# Mutating an antibody against the toxin RelE

A lone glutamate is the only acidic residue in this largely helical site on the addiction module toxin RelE. Basic, polar and nonpolar side chains surround it.

Target: MHIISRTKILQAQRDFTDCSGALEQWYRLTKRVQWQNFAEVKACFPAVDKVGDKYVFDVGGNKLRLIAAIHFNTGKVFVRAVMTHKAYDRGDWK

Starting antibody Fv: VH: EVQLVESGGGVVQPGRSLRLSCAASEFTSDLYLDHWVRQAPGKGLEWVALIFEFIGFIYYADSVKGRFTISRDNSKNTLYLQMNSLRAEDTAVYYCARWGLRTPKQKNYSEVWGQGTTVTVSS VL: EIVMTQSPAFMSATPGDKVNISCKASQDVGKFVNWYQQKPGEAAIFIIQEANKLQPGISPRFSGSGYGTDFTLTINNIESEDAAYYFCLQILHLPRTFGGGTKVEIK

Computed backbone of the complex, before any changes:
């Protein structure tokens, strides 16, 4: 997938240093695959959830939520936000 | 084309252990999910275990949790199933299966199965 | 865990027949059902991906349809070589779960 953008991942790695490795793993795997549908996403990241038109990834052993839009037809992943699971549960990403 | 060959099946008594191997014919990337599936005599297919080593994900069916361990040796391109505390109900043909992820160079989703290895658990 | 209910469990067909095998999921699985053929003493063969995508090297006599909870494998113009067990598999949720299988015999 073409990830938009690496900058948001780098910022999240600085903001959440204990999850930097997990965020790097998410980025490297996502960059190497070409997903065609949600089942292919879920094969790579079994805890991923689809909420409306967004995909919510569990990163760092339930510490973080990475929220993305995925355009399967163009092979693009738009990183919208990275936050703690508590901030996510409050709905701060909406 | 990748081919998968299982080995290590046999006849064993209840409570014993066996280790199954699944050798892949070609070295491939680490972007695949490996599975063990079994079929008891005259029965349907039962999914047993999955490994996706790239992310360190492992999942077991409840029927084998705590008794079976799935693992992989990438240097040998080989998948393993360590089966401990074997029971009569574990008697089956065991298949390995490889689920290849779609990438820019592998545009088709793929799934390949081995020919199976037979495990018989009897007194 | 998602239960896949497959029917019929057994059927007998004559060469040239069209046969349908049903698979029903206990929950919505979208299009994410695969179909497999297994001849006696052999490994299962992947024939249909994601409800309706025929796999390379598989006869175009095979087709699949369905979405949500109801899925069908169709074999047109059945031949004696098609005598086998046929299984559906849902691939959306863990654990992945198989249907009970359909044994197809040719007279």
């Amino acid at each position: 997938m073409h990830i938009i953008s690496r900058t948001k991942i780098l910022q999240a790695q600085r903001d959440f240093t204990d999850c930097s490795g997990a965020l790097e793993q998410w980025y490297r795997l996502t960059k190497r695959v070409q997903w065609q549908n949600f089942a292919e996403v879920k094969a790579c990241f079994p805890a991923v959830d689809k909420v409306g038109d967004k995909y919510v990834f569990d990163v760092g052993g339930n510490k973080l939520r990475l929220i993305a839009a995925i355009h399967f037809n163009t092979g693009k992943v738009f990183v919208r936000a990275v936050m703690t699971h508590k901030a996510y549960d409050r709905g701060d990403w909406k | 084309e990748v081919q998968l060959v299982e080995s290590g099946g046999g006849v064993v008594q209840p409570g014993r252990s066996l280790r199954l191997s699944c050798a892949a014919s070609e070295f491939t990337s680490d972007l695949y999910l490996d599975h063990w599936v079994r079929q008891a005599p005259g029965k349907g297919l039962e999914w047993v275990a999955l490994i996706f080593e790239f992310i360190g994900f492992i999942y077991y069916a409840d029927s084998v949790k705590g008794r079976f361990t799935i693992s992989r040796d990438n240097s040998k391109n080989t998948l393993y199933l360590q089966m401990n505390s074997l029971r009569a109900e574990d008697t089956a043909v065991y298949y390995c299966a490889r689920w290849g992820l779609r990438t820019p160079k592998q545009k088709n989703y793929s799934e390949v199965w081995g020919q199976g290895t037979t495990v018989t658990v009897s007194s | 865990e998602i239960v896949m209910t497959q029917s019929p469990a057994f059927m007998s067909a004559t060469p040239g027949d069209k046969v349908n095998i049903s698979c029903k999921a206990s929950q919505d699985v979208g299009k994410f059902v695969n179909w497999y053929q297994q001849k006696p003493g052999e490994a299962a063969i992947f024939i249909i991906q994601e409800a309706n995508k025929l796999q390379p090297g598989i006869s175009p006599r095979f087709s699949g349809s369905g979405y949500g909870t109801d899925f069908t494998l169709t074999i047109n113009n059945i031949e004696s070589e098609d005598a086998a067990y046929y299984f559906c598999l849902q691939i959306l949720h863990l654990p992945r779960t198989f249907g009970g299988g359909t044994k197809v015999e040719i007279k």

Every structure and outcome here is computed rather than measured. Numbering runs sequentially along each chain, and residues with no chain named belong to RelE. Each step mutates the running best, initially the starting antibody.

## Step 1: heavy-chain T103E and P104Q

Are these mutations tolerated without loss of affinity?

Prediction: Yes, and affinity even improves.

In CDR-H3, glutamate forms a salt bridge with R32, which threonine only grazes, while glutamine gives up proline's packing against Q34. Light-chain H93 gains a hydrogen bond to K42. Charge pairing may help, but neither mutation is tested alone. Both carry forward.

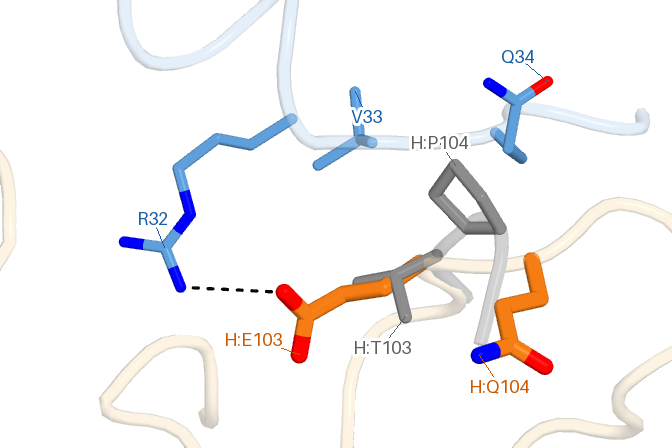
Heavy-chain T103E and P104Q beside R32, V33 and Q34, with old side chains gray, new ones orange and target residues blue. Only one of the repeated predictions is pictured each time, with dashes for its possible hydrogen bonds; only those that persist from model to model count as bonds in the text.

## Step 2: heavy-chain E103T and light-chain F32L

What consequence does this pair have for binding?

Prediction: Binding becomes stronger.

Restoring threonine removes the new salt bridge. In CDR-L1, phenylalanine rests against N37 and A39, whereas leucine meets F38, A39 and K42, and light-chain Q49 gains a hydrogen bond to N37. Leucine's fit plausibly outweighs the lost bridge. This becomes the running best.

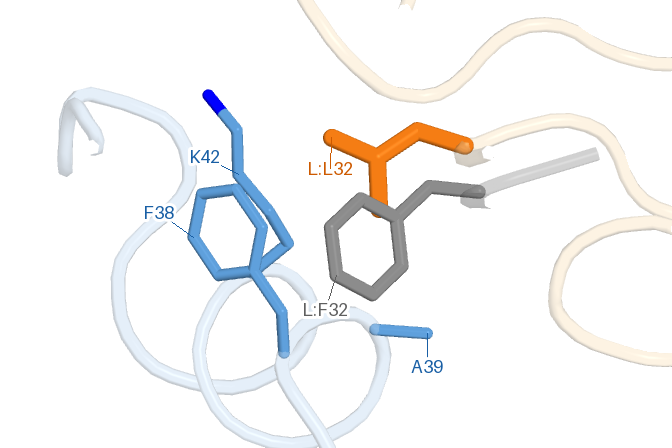
Light-chain F32L near F38, A39 and K42, with the old binder overlaid on the new pose.

## Step 3: heavy-chain F54Q and Q104N

What would you expect these to do to binding strength?

Prediction: Probably weaken it.

In CDR-H2, phenylalanine's packing against R28 and L29 gives way to a backbone hydrogen bond with Q25. The CDR-H3 asparagine bonds to Q34, which glutamine only brushes. These polar contacts apparently cannot replace the ring, and the pair is dropped.

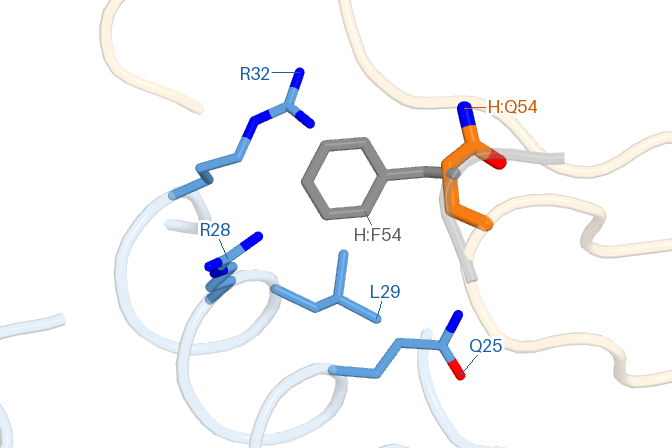
Heavy-chain F54Q with Q25, R28, L29 and R32.

## Step 4: heavy-chain Y109L and light-chain R96T

Does this pair raise, lower or preserve binding?

Prediction: It lowers binding sharply.

Leucine keeps tyrosine's contact with E40 in CDR-H3, but the CDR-L3 threonine loses arginine's hydrogen bond to the K42 backbone. Heavy-chain W99 also leaves A43, and light-chain L32 leaves K42. The smaller side chains may undermine neighboring packing. Neither is kept.

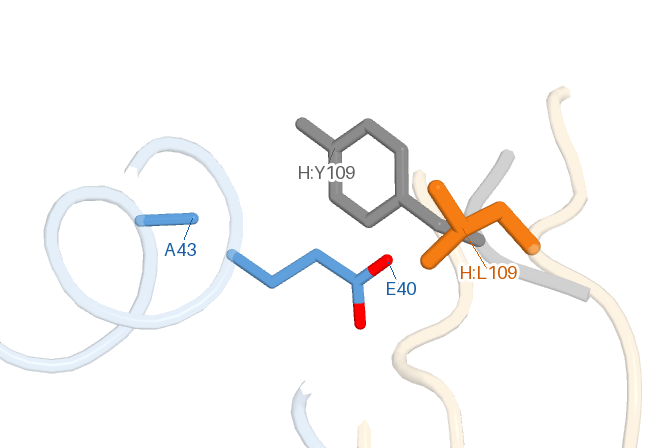
Heavy-chain Y109L beside E40 and A43.

## Step 5: heavy-chain F52D and L101F

Can the antibody take these without losing affinity?

Prediction: No, much affinity is lost.

Aspartate in CDR-H2 scarcely reaches L29, where phenylalanine packs. The new CDR-H3 ring keeps C44 but trades V33 for A43. A charge beside nonpolar L29 is probably costly, though the ring may contribute. The running best stands.

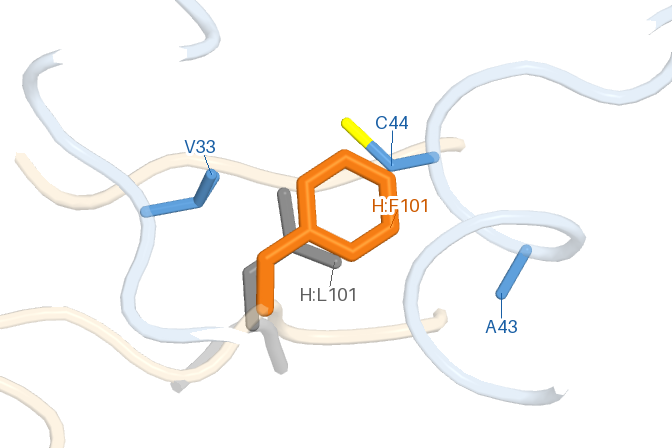
Heavy-chain L101F with V33, A43 and C44.

## Step 6: heavy-chain F52W and L101M

How does binding respond to this pair?

Prediction: It becomes much weaker.

Tryptophan retains L29 and adds C44; methionine retains V33 and C44 and adds A43. Heavy-chain I55 loses L29, but the contacts do not explain so large a drop. Both mutations are discarded.

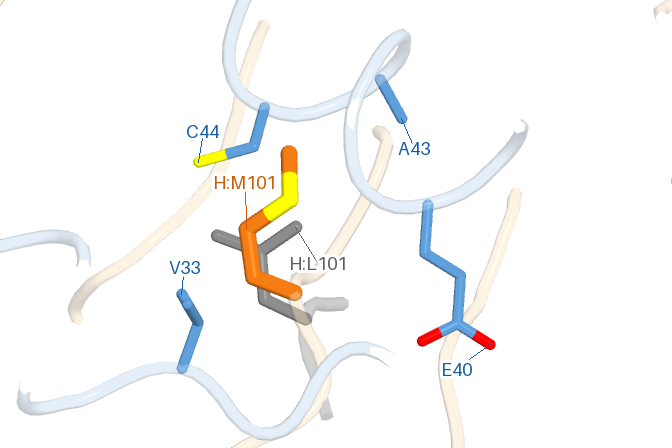
Heavy-chain L101M among V33, E40, A43 and C44.

## Step 7: light-chain L32D and L92M

What, if anything, should these do to binding?

Prediction: Probably weaken it greatly.

Aspartate keeps F38 but loses leucine's contacts with A39 and K42. In CDR-L3, methionine preserves the backbone hydrogen bond to K42. Lost nonpolar packing in CDR-L1 seems the likelier cause. Neither carries forward.

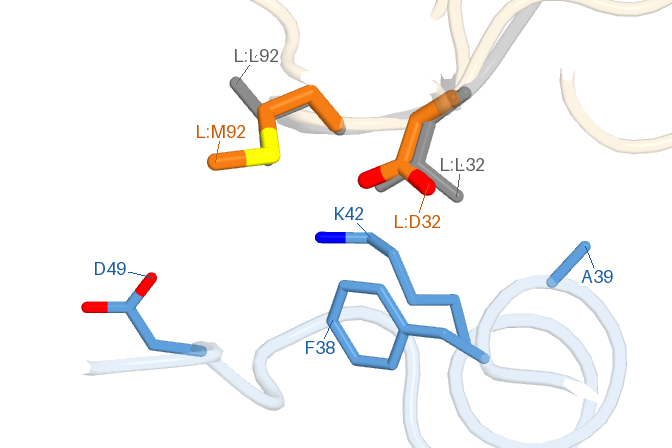
Light-chain L32D and L92M near F38, A39, K42 and D49.

## Step 8: heavy-chain L31Q and T103D

Consider these mutations. Does binding rise, fall or hold?

Prediction: It falls steeply.

Beforehand, the CDR-H1 leucine lies against R32, and threonine skims R32, V33 and Q34. The variant cannot be placed reliably on RelE, so its contacts offer no explanation. The running best stays.

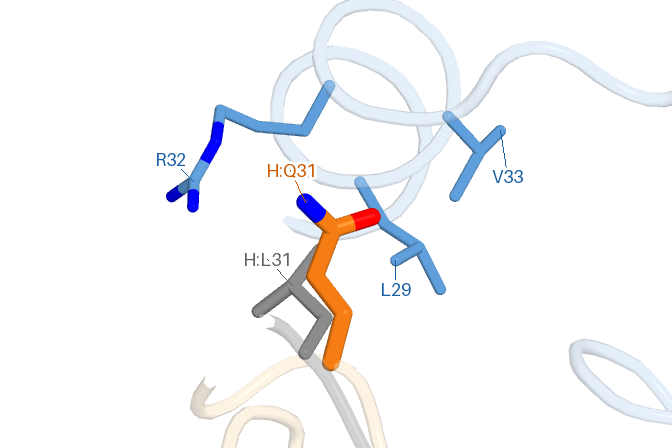
Heavy-chain L31Q near L29, R32 and V33, with the variant overlaid on the earlier pose.

## Step 9: heavy-chain R102Q and Y109H

Does affinity survive this pair?

Prediction: No, it drops severely.

In CDR-H3, arginine forms a salt bridge with E40, lies along Q34 and Q36, and bonds backbone to backbone with Q34. Tyrosine also touches E40. Removing the positive charge plausibly hurts, but the variant's pose is too uncertain to tell. The pair is dropped.

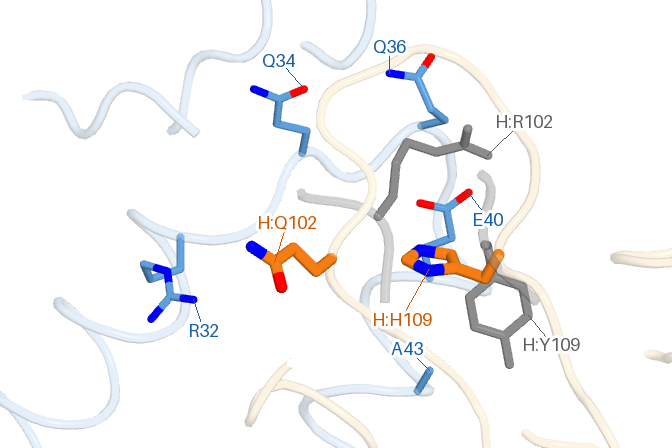
Heavy-chain R102Q and Y109H overlaid on the earlier pose, near Q34, Q36 and E40.

## Step 10: heavy-chain D30K and light-chain L92I

What do these mutations mean for binding?

Prediction: It becomes weaker.

The CDR-H1 aspartate pairs with R32, whereas lysine, positive like arginine, finds no stable partner. Isoleucine keeps the backbone bond to K42, so the lost salt bridge is the likelier cause. Neither is kept.

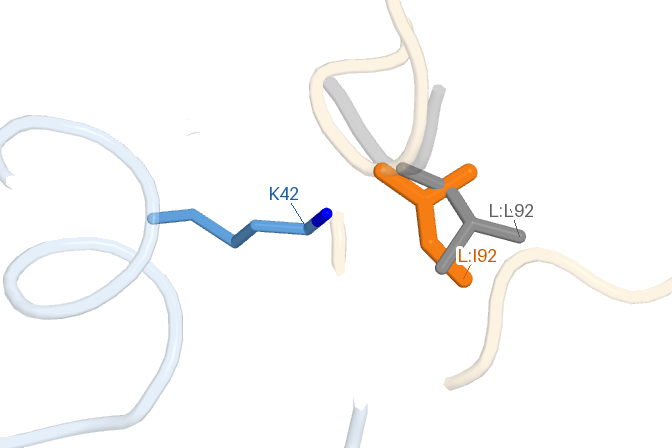
Light-chain L92I beside K42.

## Step 11: heavy-chain D30L and light-chain L94G

How would you expect binding strength to respond?

Prediction: It probably weakens greatly.

Leucine cannot form aspartate's salt bridge with R32, and glycine removes the CDR-L3 side chain resting against P46. Both losses may contribute. The running best is unchanged.

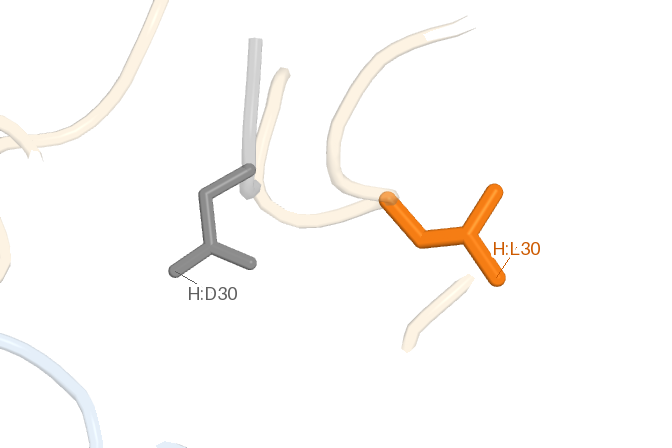
Heavy-chain D30L, with the old binder overlaid on the new pose and no target residue close enough to draw.

## Step 12: heavy-chain G56N and light-chain L32F

Is binding raised, lowered or preserved?

Prediction: It is lowered.

Asparagine in CDR-H2 grazes Q25, where glycine has no lasting contact. Phenylalanine keeps F38 and A39 but loses K42, while light-chain Q49 and E50 lose hydrogen bonds to N37 and the F38 backbone, respectively. As in step 2, leucine appears to fit better. The pair is discarded.

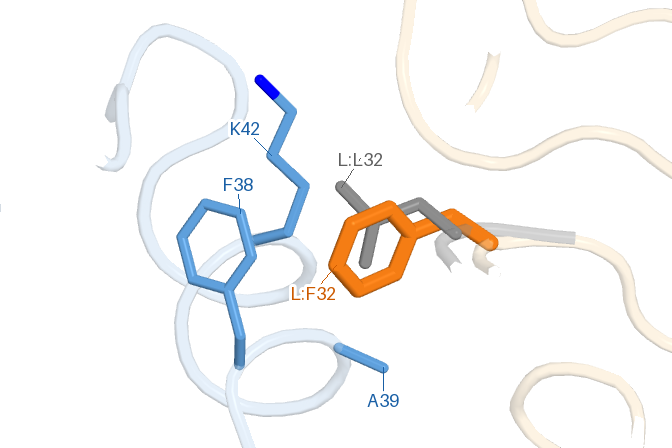
Light-chain L32F with F38, A39 and K42.

## Step 13: heavy-chain I55V and Y109R

Is this pair tolerated with affinity intact?

Prediction: No, the loss is large.

Valine in CDR-H2 still meets L29, and arginine still meets E40, so the contacts leave the result unexplained. Steps 4 and 9 also replace this tyrosine, hinting that it matters. Neither mutation is kept.

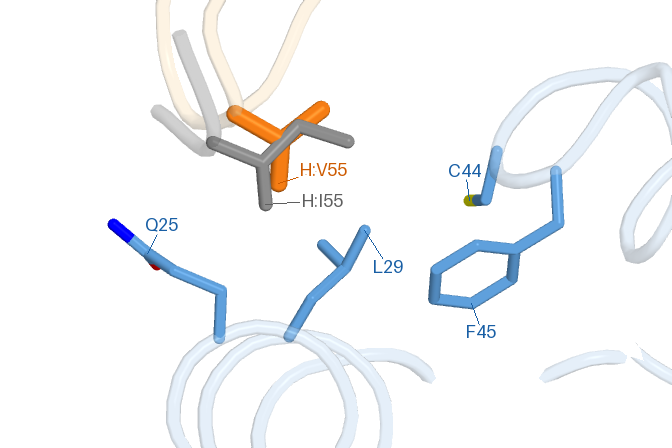
Heavy-chain I55V near Q25, L29, C44 and F45.

## Step 14: heavy-chain L33I and light-chain R96Y

What effect do these have on binding?

Prediction: Binding becomes stronger.

In CDR-H1, isoleucine settles against A43, which leucine hardly reaches. Tyrosine gives up arginine's bond to the K42 backbone and only brushes K42 and P46, so that bond appears dispensable. Closer packing over the small alanine may explain the gain. This becomes the running best.

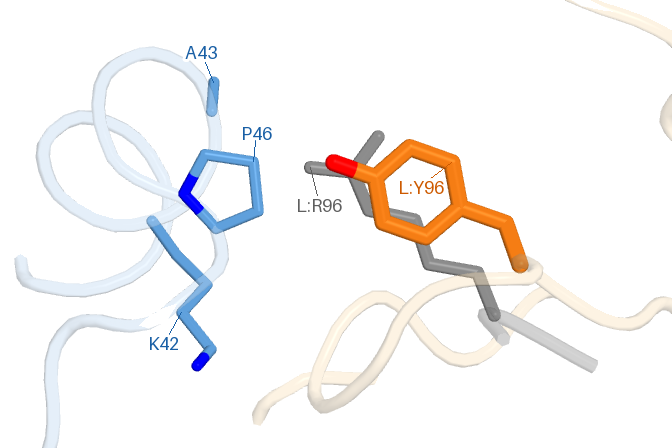
Light-chain R96Y beside K42, A43 and P46.

## Step 15: heavy-chain W99Y and light-chain L92N

What would you expect this pair to do to binding?

Prediction: Probably weaken it.

Tyrosine in CDR-H3 loses the larger tryptophan's contact with A43, while asparagine keeps the backbone bond to K42. Reduced packing on A43 is a plausible cause. The running best stands.

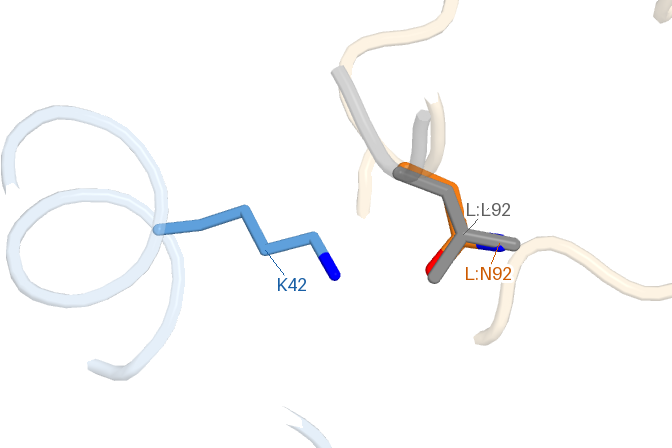
Light-chain L92N next to K42.

## The overall best design

The step 14 design carries heavy-chain L33I and P104Q with light-chain F32L and R96Y. It is predicted to bind far better than the start, through a confidently modelled interface.

Final antibody: VH: EVQLVESGGGVVQPGRSLRLSCAASEFTSDLYIDHWVRQAPGKGLEWVALIFEFIGFIYYADSVKGRFTISRDNSKNTLYLQMNSLRAEDTAVYYCARWGLRTQKQKNYSEVWGQGTTVTVSS VL: EIVMTQSPAFMSATPGDKVNISCKASQDVGKLVNWYQQKPGEAAIFIIQEANKLQPGISPRFSGSGYGTDFTLTINNIESEDAAYYFCLQILHLPYTFGGGTKVEIK

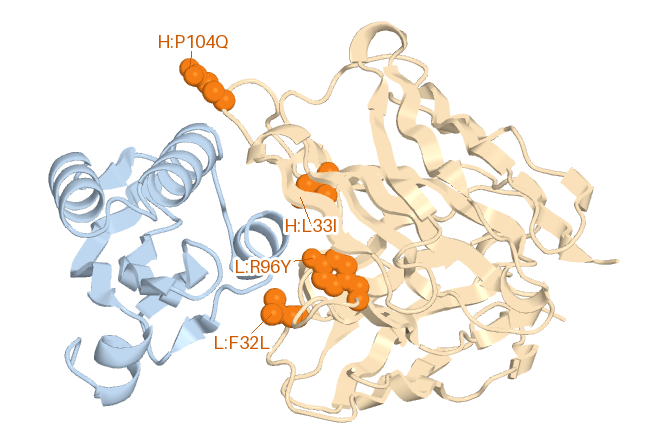
The final complex, with RelE pale blue, the antibody pale orange and side chains that differ from the start as orange spheres.

## What RelE wants from a binder

Because mutations come in pairs, preferences at single positions are inferences.

The predictions favor complementary charges: heavy-chain D30 facing R32, and heavy-chain R102 facing E40, with heavy-chain Y109 alongside. They also favor well-fitted nonpolar side chains. Heavy-chain F52, F54 and I55 cover L29, heavy-chain L101 meets C44, and heavy-chain I33 and W99 cover A43. Light-chain L32 spans F38, A39 and K42, while light-chain L94 rests on P46. Light-chain position 92 keeps its backbone bond to K42 with every side chain tried, though none of those variants improves on the running best.

The predictions disfavor removing either of those charges, replacing heavy-chain Y109, or putting polar or much smaller residues at the nonpolar contacts. Extra bulk and added hydrogen bonds are no guarantee of improvement.